The target, an AAA+ ATPase domain-containing protein, had this sequence: MNPVPQLEPLLKQLRLSGILDSLDARNRQAIEAKLAYTDFLALLVQDEIARRDQRQFAQRLRKAQVIGDKTLERFDYTHSPSVNHALIAELATCRFVTEHSSVLIAGPTGTGKSHLVQSLCHCALRAGHEVLFISHTKLLAQLQAARATDTFERKLRQLARIDVLAIDDFGLRPMRSPQDEDFHDLIDARYERTTSLLTSNLHFDEWGAAFPNKLMGAATLDRLRDGAYRIVLDGETRRKPRPMPESTSAARIPPATLQAAR

The starting binder, a nanobody of 122 residues, had this sequence: QVQLVESGGGLVQPGGSLRLSCAASGFIYRINSMGWYRQAPGKQRELVARFFRDLPTYYADSVKGRFTISGDNAKNTVYLQMNSLKPEDTAVYYCNALARTAGNPNGSYDYWGQGTQVTVSS

The site was largely helical. It included target residues Ile49 and Asp53, Leu72 and Glu73, a stretch from His85 to Thr98, and Arg126 and Ala127, which led into a loop at Gly128 and His129. Residues are numbered sequentially along each chain, without an antibody numbering scheme. Every structure was predicted, and every verdict on binding was computed from those structures rather than measured. Each mutant was compared with its parent, the best design up to that point.

The complex bearing Phe52 to Trp, in the binder's CDR2, was predicted to be far looser than the parent's. Phe52 had rested against target Ala92, whereas the mutant had no reliable docked position. A small alanine lets a ring approach a helix closely, and the larger indole may not have fitted the same space.

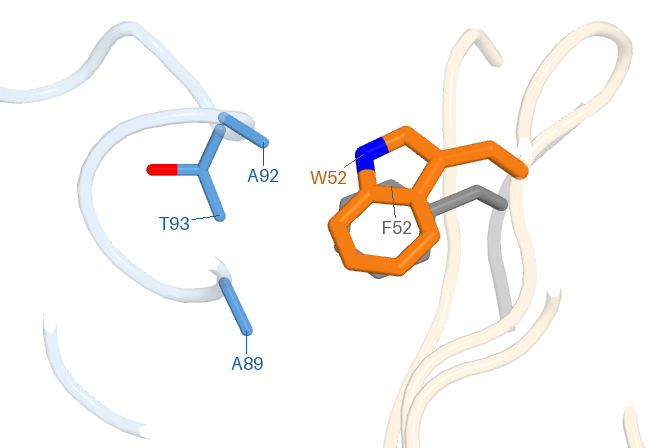
Phe52 to Trp near target Ala89, Ala92 and Thr93, with the old side chain gray, the new one orange and target residues blue. Each close-up shows one of several predicted models, with close polar atoms joined by dashes; the text counts only contacts that most of the models share.

The mutant combining Asn96 to His and Ser108 to Asp, both in CDR3, looked like a large step backward in the model. Asn96 had hydrogen-bonded to target Arg95, and Ser108 had lain against target Ala127, bonding to its backbone. The mutant could not be placed with confidence. Either a bulkier ring beside Arg95 or a negative charge near a backbone carbonyl could have been responsible.

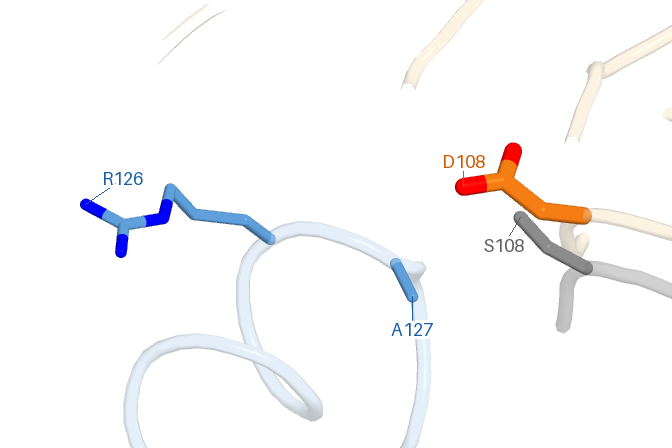
Ser108 to Asp beside target Arg126 and Ala127.

For Leu55 to Phe, in CDR2, the prediction was a severe regression. Leucine had nestled against target Leu72 and Glu73, but phenylalanine gave no dependable binding geometry. Both are hydrophobic, so the likelier difficulty was the size and flatness of the ring.

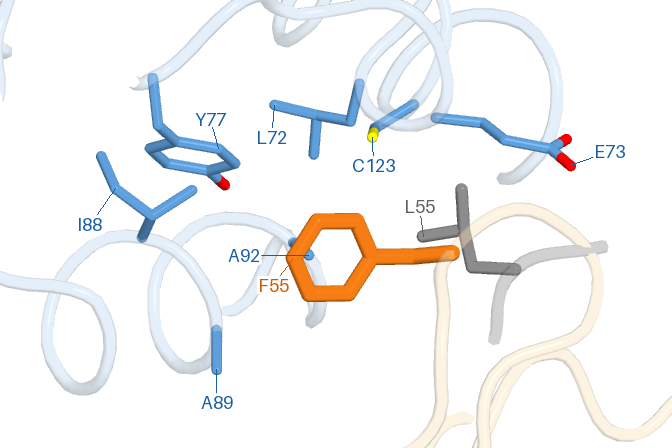
Leu55 to Phe among target Leu72, Glu73, Ala92 and Cys123.

With Tyr58 to Asn, also in CDR2, the complex was expected to be much weaker. The tyrosine had covered target Ala86 and Ala89, about one helical turn apart, and without it the docking became uncertain. A short, polar amide was probably a poor cover for these methyl groups.

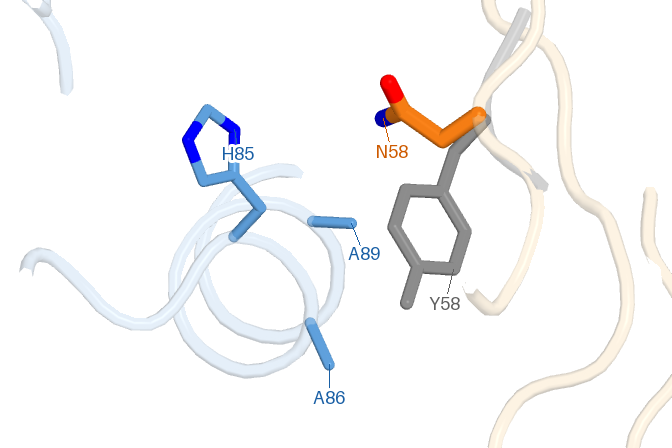
Tyr58 to Asn, superimposed on the parent's pose, near target His85, Ala86 and Ala89.

The Asp110 to Thr mutant, altered in CDR3, appeared far poorer in the calculation. Aspartate had lain against target Arg95 and formed a salt bridge with it. The mutant found no convincing orientation, plausibly because a neutral hydroxyl could not replace the charge pairing.

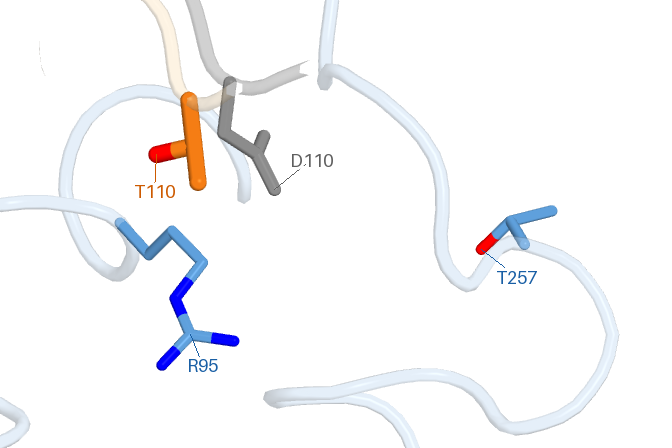
Asp110 to Thr with target Arg95 and Thr257.

Tyr29 to Asp in CDR1, together with Asp54 to Ser in CDR2, brought a steep predicted decline. Tyr29 had leaned on target Ile49 and Asp53 and hydrogen-bonded to the Ile49 backbone, while Asp54 had met target Arg126. No trustworthy complex emerged. The first mutation risked repulsion from Asp53 and the second removed a negative charge beside an arginine, but their effects could not be separated.

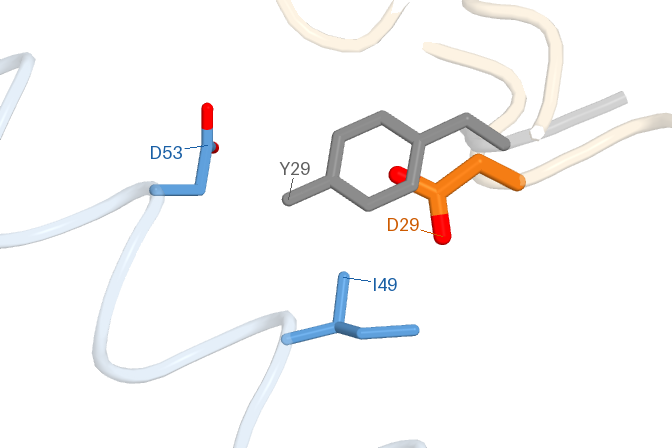
Tyr29 to Asp, overlaid on the parent's pose, near target Ile49 and Asp53.

The complex carrying Arg100 to Gln and Tyr109 to Phe, both in CDR3, was modelled as looser than the parent's. Arg100 had formed a salt bridge with target Asp53, despite the nearby positive charge of target Arg60; glutamine only grazed Asp53 and Arg126. Phe109 lacked the tyrosine's contact with target Thr98. Binder Pro56 gained a contact with target Glu73, which apparently did not offset the combined losses.

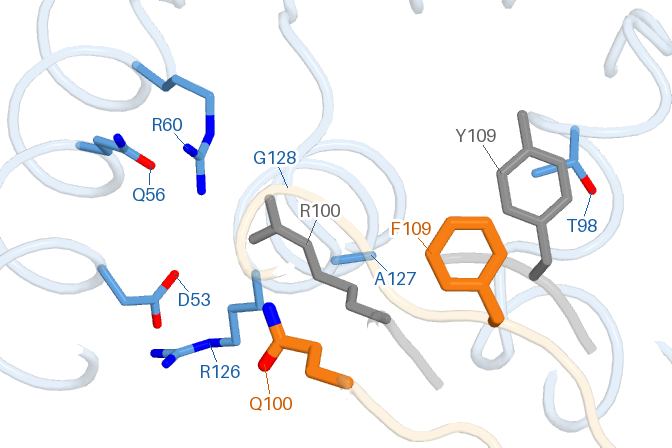
Arg100 to Gln and Tyr109 to Phe, with target residues including Asp53, Arg60, Thr98 and Arg126.

The Asn32 to Glu mutant, altered in CDR1, looked about equal to the parent in predicted binding. Asparagine had only brushed target Arg126, and glutamate made no lasting contact, so a nearby opposite charge did not guarantee a salt bridge. The binder shifted, and its Leu98 lost contact with target Thr93, at no evident cost.

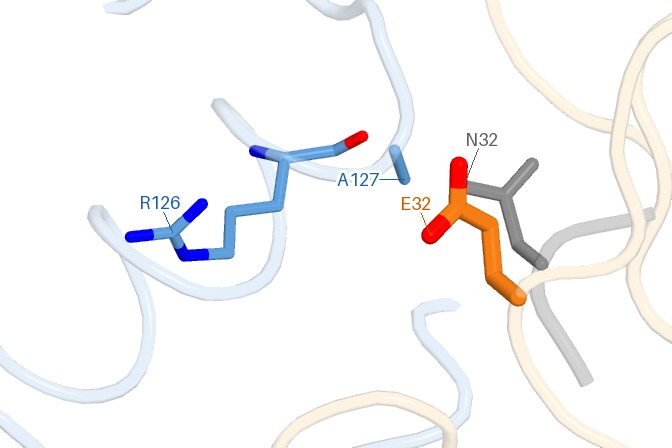
Asn32 to Glu near target Arg126 and Ala127.

Phe52 to Trp paired with Pro56 to Gln, both in CDR2, gave a large computed regression. Phe52 had met target Ala92, Pro56 had held no consistent contact, and the mutant's placement was unresolved. Tryptophan alone had done the same, so replacing the nearby proline with a more flexible residue provided no rescue.

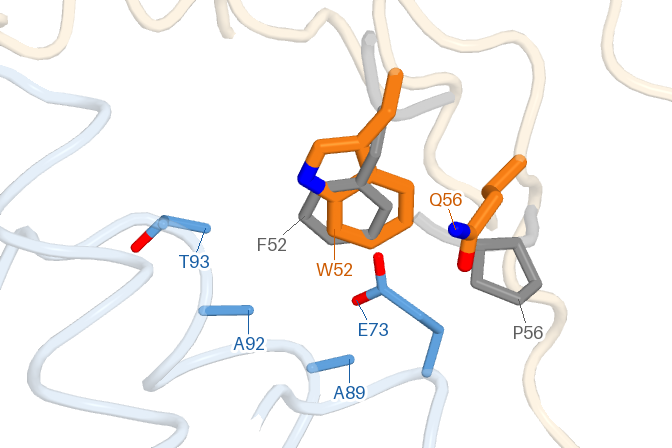
Phe52 to Trp and Pro56 to Gln, set on the parent's pose, near target Glu73, Ala89, Ala92 and Thr93.

The binder with Leu55 to Met and Asp110 to Ser was predicted to form a far looser complex. The parent had used these positions to contact target Leu72, Glu73 and Arg95, but the mutant could not be docked reliably. Serine, like threonine, lacked the charge for a salt bridge. That loss might have sufficed, leaving the effect of methionine unknown.

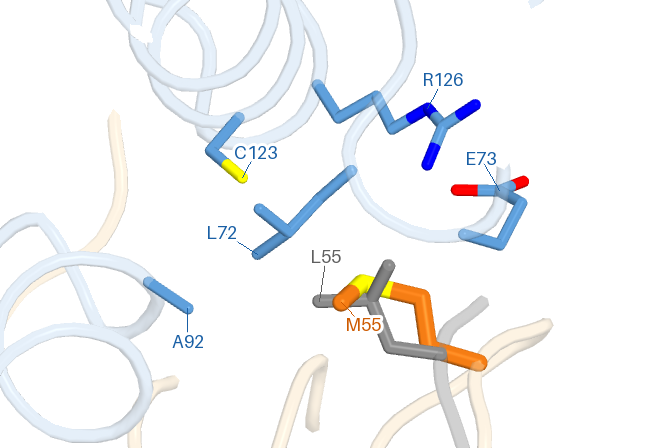
Leu55 to Met, superimposed on the parent's pose, near target Leu72, Glu73, Ala92, Cys123 and Arg126.

The mutant with Arg30 to Gly in CDR1 and Asn106 to Asp in CDR3 looked like a step backward in the model. Glycine gave up a salt bridge to target Asp53. Position 106 remained peripheral, skimming target Gly128 and His129 before and only Gly128 afterward. The binder also moved, taking its Tyr109 off target Thr98 and its Arg100 away from target Arg60. The lost bridge was a plausible cause, although neither mutation was tested alone.

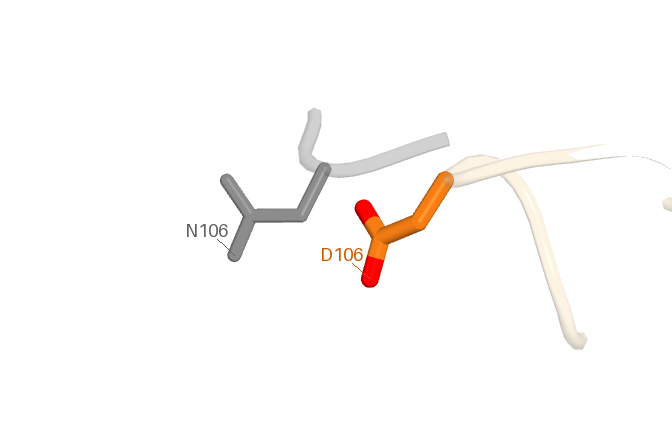
Asn106 to Asp, with no target residue close enough to be drawn.

For Ala102 to Leu with Asn106 to Arg, both in CDR3, the prediction was an improvement. Alanine had made no stable contact, whereas the longer leucine reached target Ile49, a natural hydrophobic partner. Arg106 still only skimmed target Gly128. Elsewhere, binder Asn32 settled against target Ala127, and binder Gly107 formed a main-chain hydrogen bond with Gly128. The gain could not be assigned to either mutation, and both were carried into the new parent.

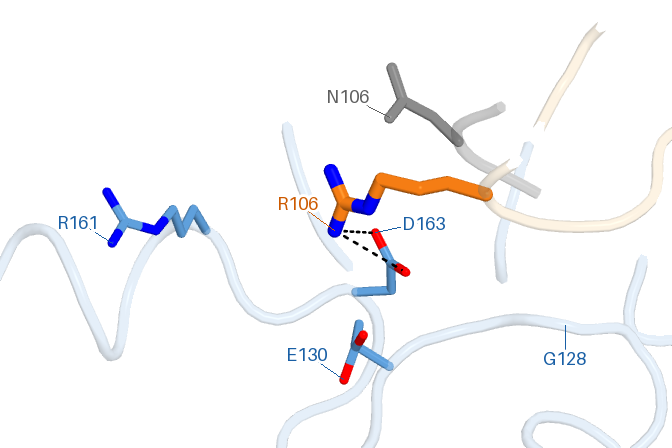
Asn106 to Arg near target Gly128, Glu130, Arg161 and Asp163.

The complex bearing Asp110 to Gln was expected to be far looser than that of this new parent. In place of the salt-bridged contact with target Arg95, the model offered no credible arrangement. Glutamine was longer than threonine or serine but equally uncharged, which strengthened the inference that the negative charge mattered.

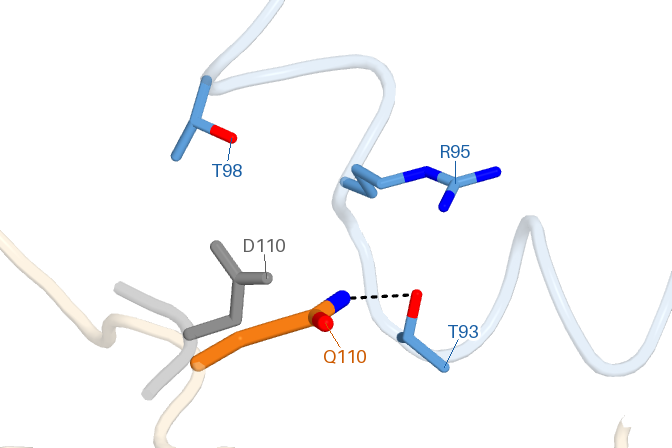
Asp110 to Gln near target Thr93, Arg95 and Thr98.

The Asn32 to Leu mutant appeared poorer in the calculation. In this parent, Asn32 both touched target Ala127 and hydrogen-bonded to the backbone of target Arg126. Leucine kept the contact but could not make the bond, which probably explained the decline. Glutamate had been tolerated in the earlier parent, where there was no such bond to lose.

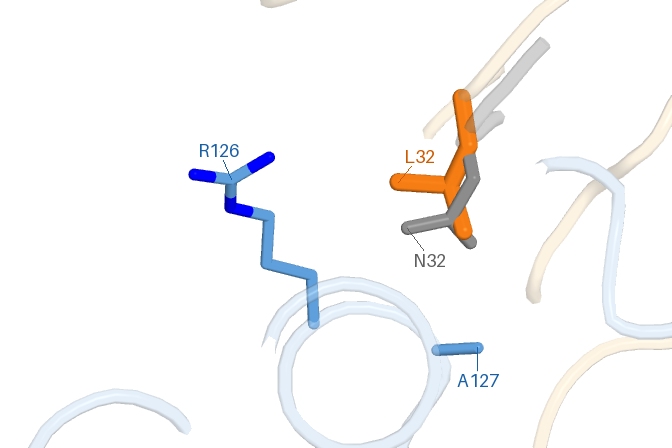
Asn32 to Leu beside target Arg126 and Ala127.

Ser33 to Asn, in CDR1, yielded a predicted gain. Serine had no persistent partner, but asparagine lay against target Thr93 and hydrogen-bonded to its backbone, presumably because the amide reached farther. Binder Leu98 also gained contact with target Arg95, and the backbone of binder Ser108 bonded to target His129. The mutation was retained in the parent.

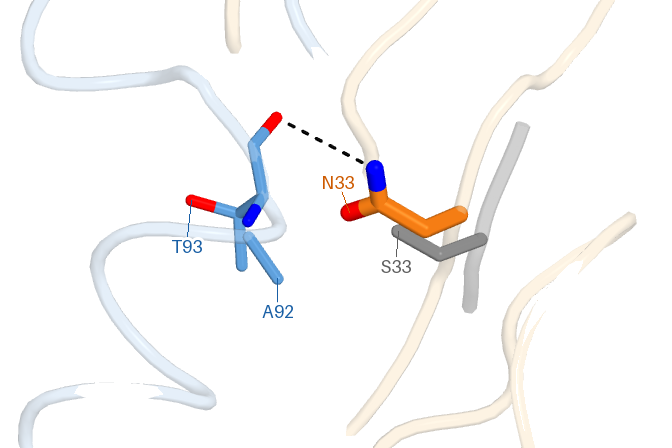
Ser33 to Asn beside target Ala92 and Thr93.

With Arg50 to Leu and Phe52 to Ile, both in CDR2, the modelled complex was much weaker. Arg50 had touched target Thr93 while lying near the like charge of target Arg95. Leucine removed that apparent repulsion and touched Ala89 and Thr93, and Ile52 kept the phenylalanine's contacts with target Ala92 and Thr93. The local contacts therefore did not explain the result. The binder shifted, however: its Leu47 left Ala89, and its Gly107 and Ser108 lost their main-chain bonds to target Gly128 and Ala127. These more distant losses may have been the cost of the pair.

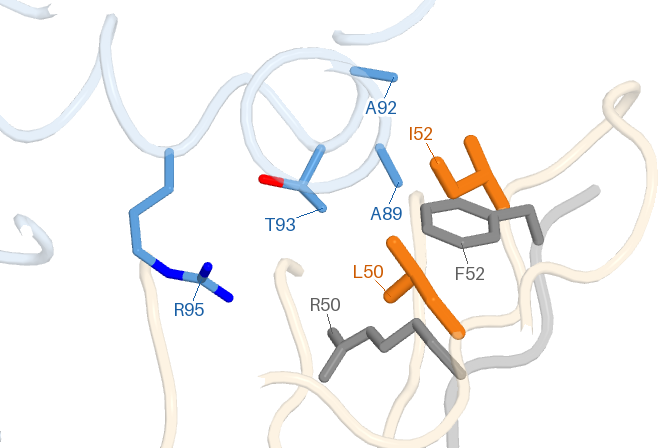
Arg50 to Leu and Phe52 to Ile near target Ala89, Ala92, Thr93 and Arg95.

The best design overall carried Ser33 to Asn, Ala102 to Leu and Asn106 to Arg. It had a confidently modelled interface and was predicted to bind far better than the starting nanobody, although neither Leu102 nor Arg106 was among its steady contacts.

Its sequence was: QVQLVESGGGLVQPGGSLRLSCAASGFIYRINNMGWYRQAPGKQRELVARFFRDLPTYYADSVKGRFTISGDNAKNTVYLQMNSLKPEDTAVYYCNALARTLGNPRGSYDYWGQGTQVTVSS

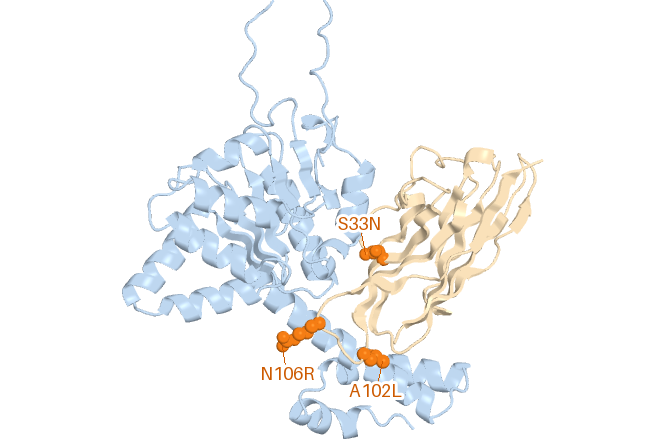
The final complex, with the target pale blue, the binder pale orange and the side chains that differ from the start shown as orange spheres.

The predictions favored a binder that met this target's charges with opposite ones and fitted its helical surface closely. Target Arg95 called for a negative side chain at binder position 110, supported by hydrogen bonds from Asn96 and framework Tyr37, which also bonded to target Glu90. Target Asp53 was served by binder Arg30, Arg100 and Tyr29, although the evidence for each came from double mutants. The nonpolar contacts suited a leucine at binder position 55 against target Leu72, a phenylalanine at 52 over Ala92, and a broad ring at 58 over Ala86 and Ala89.

Exposed target backbone favored small polar partners: asparagine at binder position 33 for Thr93, asparagine rather than leucine at 32 near Arg126, and the main chain of Gly107 and Ser108 along Gly128 and Ala127. The changes to avoid, by these predictions, were neutralizing position 110, enlarging 52 or 55 to a bulkier aromatic residue, shortening 58 to an amide, and moving the binder in ways that broke its main-chain pairing with the target.